The target is Hsp20 from Hippea, a small heat shock protein. Its site is made of strand residues (S48, I49, N50, T58, T60, L95, I98, D99, Y100 and L105 in the chain below) and loop residues.

Target sequence: MSQAIREIVRLLLIEKGPLWEPPCDIFEHKGVFTIELEITDLDTNKLSININDGKKITITGVKHKTIFKSSNYLRAERFFGSFKKQLDLPCSVRLKNIDYSDGILKITLIKE

Starting nanobody: EVQLVESGGGLVQAGGSLRLSCVASGIDVRFASLAWYRQPPGNERDWVATIGIWNIDYADSVKGRFTVSRDNAKNTLYLQMNSLEPEDTATYYCWDQFSDIWGQGTLVTVSS

Folding the sequences together gives this model.
Amino acid sequence: MSQAIREIVRLLLIEKGPLWEPPCDIFEHKGVFTIELEITDLDTNKLSININDGKKITITGVKHKTIFKSSNYLRAERFFGSFKKQLDLPCSVRLKNIDYSDGILKITLIKE
Amino acid sequence: EVQLVESGGGLVQAGGSLRLSCVASGIDVRFASLAWYRQPPGNERDWVATIGIWNIDYADSVKGRFTVSRDNAKNTLYLQMNSLEPEDTATYYCWDQFSDIWGQGTLVTVSS
Repeated sequence: MSQAIREIVRLLLIEKGPLWEPPCDIFEHKGVFTIELEITDLDTNKLSININDGKKITITGVKHKTIFKSSNYLRAERFFGSFKKQLDLPCSVRLKNIDYSDGILKITLIKE
Repeated sequence: EVQLVESGGGLVQAGGSLRLSCVASGIDVRFASLAWYRQPPGNERDWVATIGIWNIDYADSVKGRFTVSRDNAKNTLYLQMNSLEPEDTATYYCWDQFSDIWGQGTLVTVSS
């Protein structure tokens, strides 16, 4: 194992903690843009969406994960904790609706 | 750049009511995770309430007496405080979780 790789990982965890990025689909129909982010166990009190310059969308939030302390984990691949997604749309938009169901965060935007 | 400005504090008799305001800029209060905290004299800041996009959570000590709401047109978060007790005396702060920006606070003094 490269010592340099371990030190880079340690510094990222110390300075900010791991920031993961949810899988994302974006699609458009008749000037309505839809962003779908795959996020299970979203903390519904820890979500923020910001639009800069009319078309730069920043989505930040927190995903929880239940940890079974008495178990021996044989594989642990699921992301959890703070996430951030930054997206540039091809035109100026206004946020219309935000919905979360079945592990999908759905953001609806209207072309200006 | 996020800015939060609290107002509405003052002196009030026990059993009375007071409404605090937090005017936001640089974020949209509809789509942000915001919180009220309070710092009693000589003590640390205590969590009061969190307002997310869909949910509001309150500390047990204020449930049934305090209500958080939004005025979207004024981009303002409110804290309505009823049935005030001397133990509610504190400087009240508004906080934006993801920018980690605090307001300067507004003092509430509840006299017996």

Both chains are numbered sequentially, without an antibody numbering scheme. All structures and binding effects here are computed estimates that experiments would have to confirm.

The target's loop residues at the site are L42 and T44 through L47. The starting nanobody, which is the first lead, meets the site with F31 and S33 in CDR1, I53, W54, N55 and D57 in CDR2, and Q97 and F98 in CDR3. Every replacement is made in the binder and compared with the current lead.

Trial 1, A32L, is strongly disfavored by the calculation. The CDR1 alanine only grazes target L47 and S48, and with leucine the model finds no reliable binding arrangement. The extra bulk may be hard to accommodate in this version of the loop.

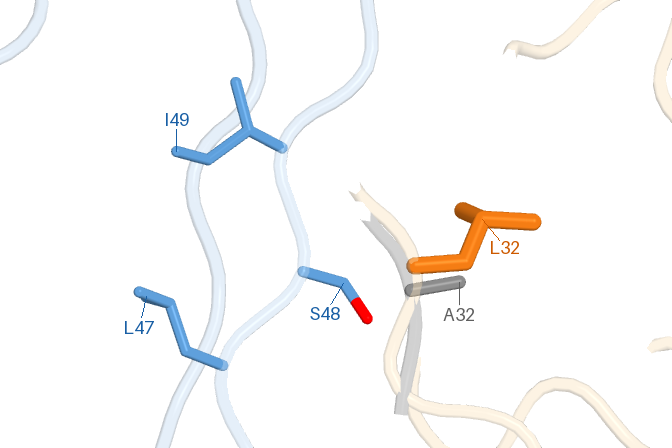
A32L near target L47, S48 and I49, with the old side chain gray, the new one orange and target residues blue. Throughout, dashed lines are the polar contacts of just the one model drawn; the text follows the consensus of the predictions, so the two can differ.

In trial 2, F31K, predicted binding is greatly reduced. F31 pairs its backbone with target I49 and lays its ring against target L95 and I98. The lysine variant has no dependable pose, plausibly because a flexible, charged side chain suits that hydrophobic patch poorly.

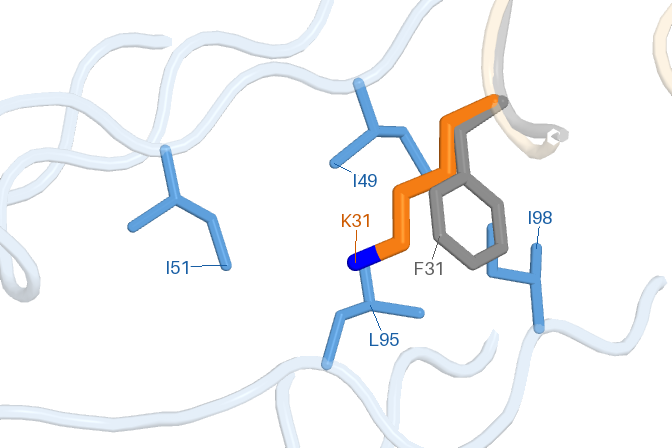
F31K laid onto the earlier pose, with target I49, I51, L95 and I98.

Trial 3, D57E, is predicted to be neutral. Glutamate keeps the aspartate's hydrogen bond to target N45 and also rests against that residue. This CDR2 position appears to tolerate a longer side chain that still accepts the bond.

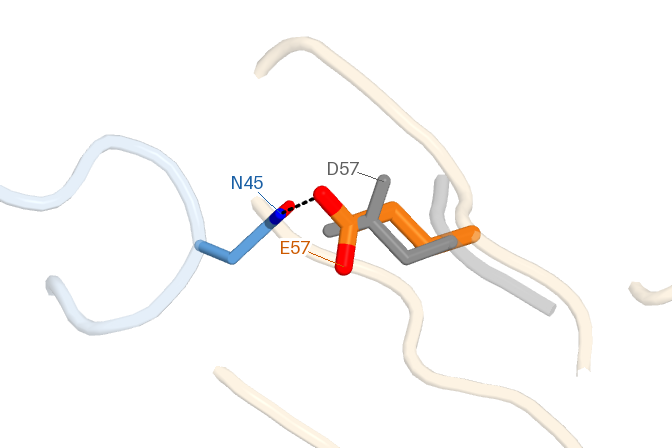
D57E beside target N45.

With S33D, in trial 4, the design is far less likely to bind, by the model. S33 hydrogen-bonds to the backbone of target N45 and L47, while its own backbone bonds to target S48. Aspartate yields no convincing complex. A carboxylate cannot donate hydrogen bonds as a hydroxyl does, and may be repelled by backbone carbonyls.

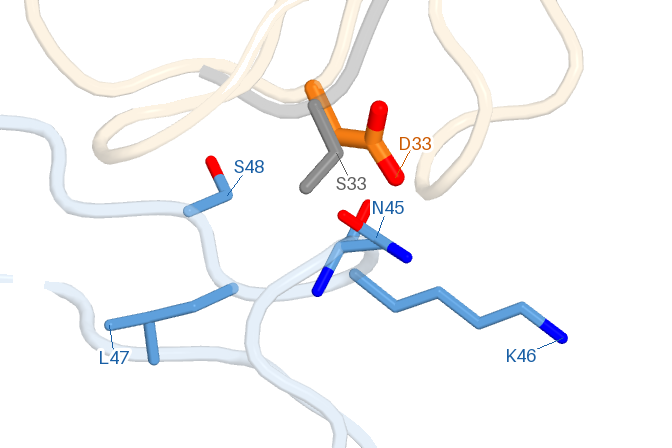
S33D with target N45, K46, L47 and S48.

Trial 5, F31K+D57S, comes out far behind in the prediction. It removes both the ring against target L95 and I98 and the carboxylate bonded to target N45, and no trustworthy pose results. F31K did this alone, so the serine's effect cannot be read.

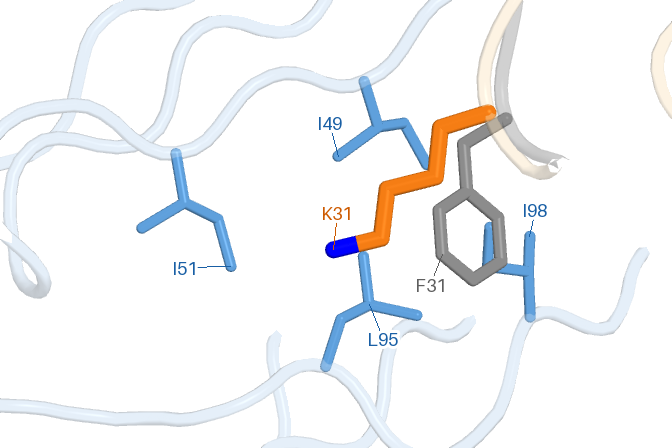
F31K from the paired replacement, laid onto the earlier pose with target I49, I51, L95 and I98.

Trial 6, S33V, is predicted to be strongly deleterious, and the model cannot place the binder with confidence. Valine is uncharged but has no hydroxyl to offer the backbone of target N45 and L47. Together with S33D, this suggests that the position needs a small hydrogen-bond donor.

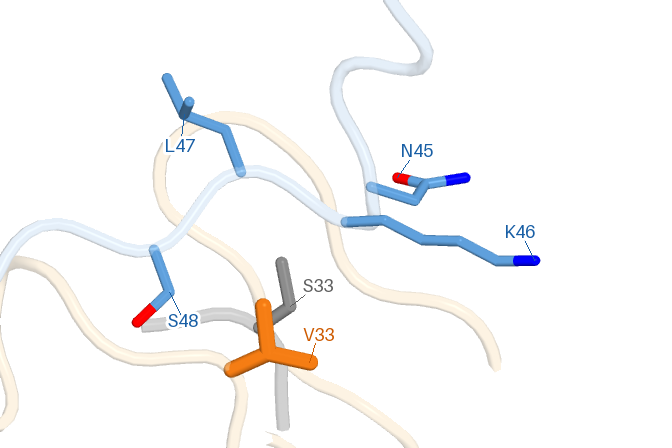
S33V with target N45, K46, L47 and S48.

In trial 7, Q97R, predicted binding is improved. Like the glutamine, the CDR3 arginine lies against target K46, although it brings positive charges close together. Binder S33 also loses its bond to the backbone of target L47. These contacts do not explain the gain. Q97R is carried forward into the current lead.

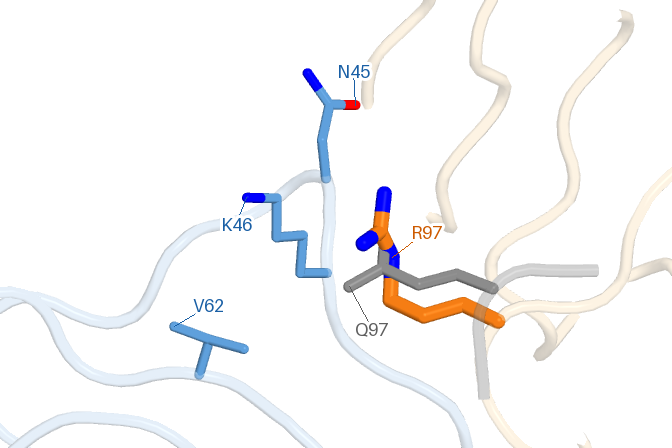
Q97R with target N45, K46 and V62.

Trial 8 repeats A32L, now alongside R97, and is disfavored by the calculation. This time a pose forms, with leucine pressed against target S48 where alanine made only glancing contact. The milder penalty suggests that the effect of leucine depends on the rest of the binder.

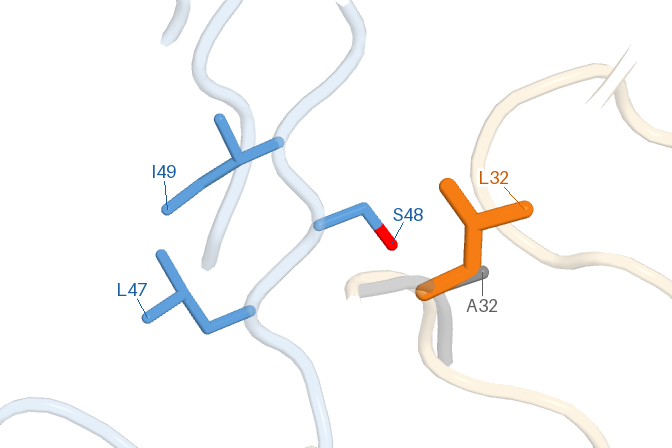
A32L in the R97 design, with target L47, S48 and I49.

Trial 9, V29I+F31Y+W54F+R97Y, leaves predicted binding essentially unchanged. Position 29 has no lasting target contact with either side chain. Y31 keeps the phenylalanine's contacts and adds a backbone hydrogen bond to target S48. F54 covers the same target residues as tryptophan: T44, L47, I98, D99 and Y100. Y97 lies against target K46 and V62 without the charge repulsion, and binder S33 regains its bond to target L47. The aromatic exchanges seem tolerated as a group, though gains and losses could cancel. None is kept.

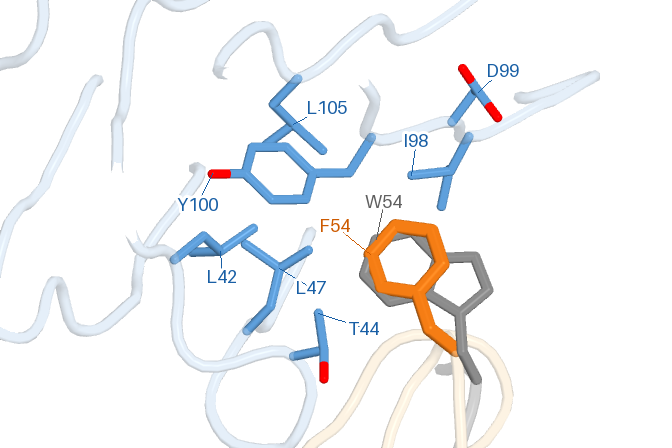
W54F among target L42, T44, L47, I98, D99, Y100 and L105.

Trial 10, G26H+A32S+D57E+R97P, comes out behind in the prediction. H26 loses the glycine's faint contact with target N50, S32 only skims the target, and E57 keeps the bond to target N45. P97 gives up the contact with target K46, while binder S33 gains backbone bonds with target L47. Losing the K46 contact is a plausible cost, but these replacements are not separated here.

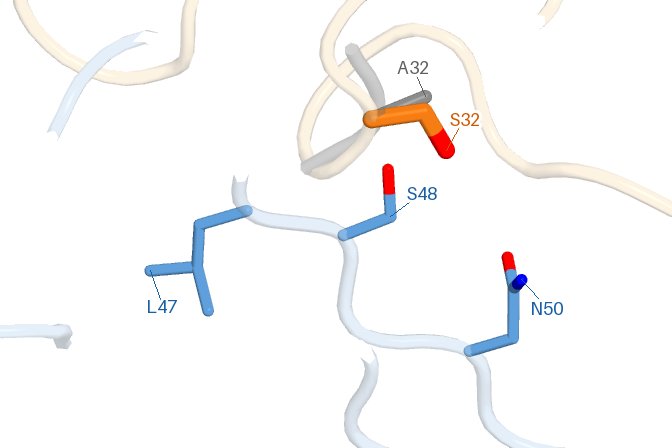
A32S near target L47, S48 and N50.

For trial 11, S33N+F98D, predicted binding is sharply reduced. N33 still bonds to the backbone of target N45, but the bond to target S48 is gone. The binder's F98 had spread across target S48, T58 and T60, whereas aspartate reaches only T60, with which it forms a hydrogen bond. That bond may be poor compensation for the ring's coverage, although either replacement could be responsible.

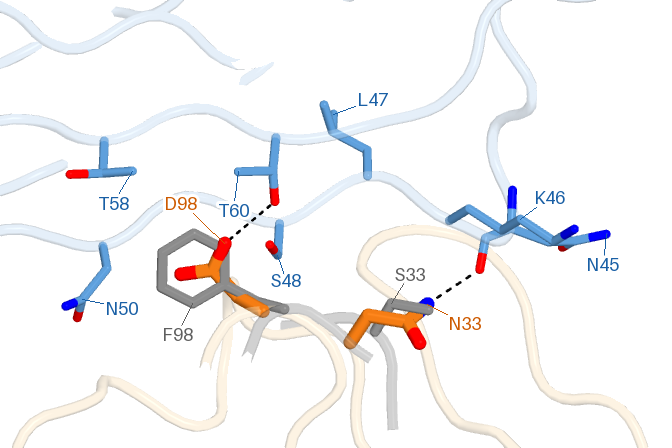
S33N+F98D with target N45, K46, L47, S48, N50, T58 and T60.

Trial 12, F31Y+A32L, is strongly favored by the calculation. Y31 preserves the backbone pairing with target I49 and the packing against I49, L95 and I98. L32 lightly brushes target L47, S48 and I49. Nearby, binder S33 gains contact with target K46, and binder I53 with target I49. A32L alone set this same lead back, so the tyrosine appears to change how leucine is accommodated, perhaps by reseating CDR1. F31Y has not been tried alone, and the modest contact changes do not account for so large a gain. Both replacements join the current lead.

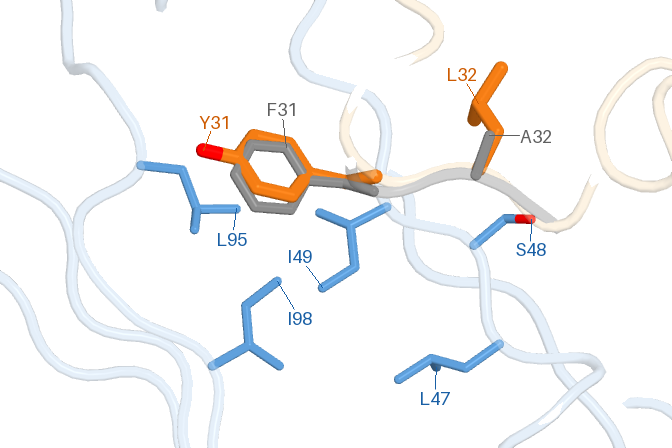
F31Y+A32L with target L47, S48, I49, L95 and I98.

Trial 13, D57A, makes the design much less likely to bind, by the model. Alanine hardly reaches target N45 and cannot form the aspartate's hydrogen bond. Since glutamate kept that bond at no predicted cost, a polar partner for N45 seems important.

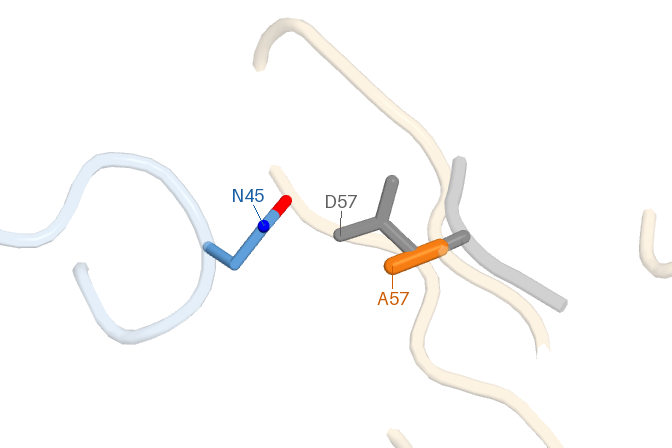
D57A beside target N45.

Trial 14, V29I+S33T+D57N+F98Y, is predicted to be beneficial. I29 again makes no persistent contact. T33 retains a hydroxyl, now bonded to the backbone of target L47 instead of N45, and keeps the contacts with target K46 and S48. N57 holds the bond to target N45 without a charge. Y98 preserves the ring's packing on target S48, N50, T58 and T60 and adds a hydrogen bond to N50. Binder W54 also gains contact with target L42 and L105. The interface replacements conserve the apparently useful chemistry, but none can be credited separately. All four enter the current lead.

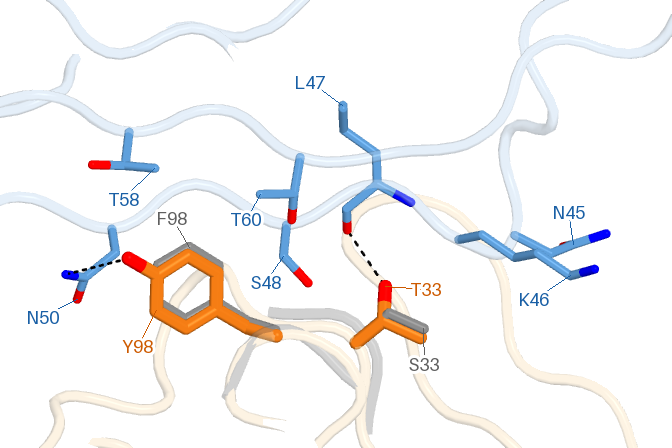
S33T+F98Y with target N45, K46, L47, S48, N50, T58 and T60.

Trial 15, L32P+Y98F, is heavily disfavored by the calculation, and no credible pose remains. L32 had lightly touched target L47 through N50, and Y98 had bonded to N50. Phenylalanine was compatible with earlier leads, so suspicion falls on proline, which lacks a backbone NH and could distort CDR1 where it pairs with the target strand.

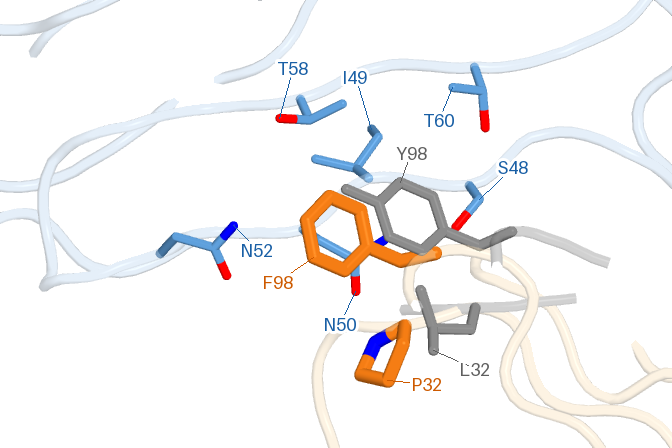
L32P+Y98F with target S48, I49, N50, N52, T58 and T60.

In trial 16, T50D+N55D+R97Y+Y98R, predicted binding is severely reduced, and the model settles on no reliable complex. Binder T50 had grazed target N45, and N55 had bonded to target T44 and N45. R97 had rested on target K46, and Y98 on the strand surface. New negative charges in CDR2 or the loss of the ring at position 98 could each be harmful, but the cause is unresolved.

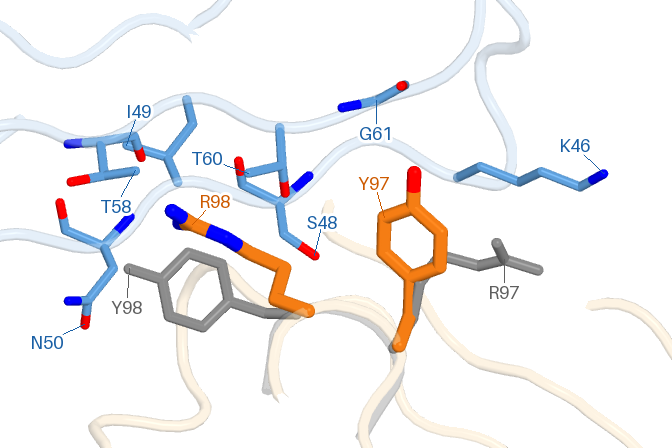
R97Y+Y98R laid onto the earlier pose, with target K46, S48, I49, N50, T58, T60 and G61.

The best design is that of trial 14, which carries V29I+F31Y+A32L+S33T+D57N+Q97R+F98Y. It comes out far ahead of the start in the prediction, with a confidently modelled interface.

Final nanobody: EVQLVESGGGLVQAGGSLRLSCVASGIDIRYLTLAWYRQPPGNERDWVATIGIWNINYADSVKGRFTVSRDNAKNTLYLQMNSLEPEDTATYYCWDRYSDIWGQGTLVTVSS

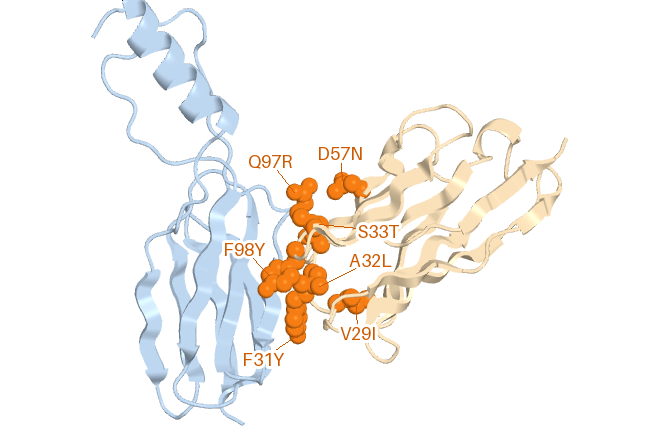
The whole final complex, with the target pale blue, the binder pale orange and side chains that differ from the start as orange spheres.

Against this target, the predictions favor aromatic packing around a set of closely placed hydrogen bonds. Binder position 31 needs a ring over target L95 and I98, with its backbone paired to I49. Leucine at 32 is favored only in designs that also have Y31. Position 33 prefers serine or threonine, whose hydroxyl can meet the target backbone. In CDR2, I53 and an aromatic at 54 cover the patch around target L47 and I98, N55 bonds to target T44 and N45, and position 57 needs a polar partner for N45, such as aspartate, glutamate or asparagine. In CDR3, the predictions favor arginine over glutamine at 97, despite nearby target K46, and a ring at 98 across target S48, T58 and T60, where tyrosine also bonds to N50.

The calculations argue against lysine at 31, aspartate or valine at 33, and alanine at 57. Proline at 32 or 97 and charged residues at 98 also look unfavorable, though they were tried only in combinations.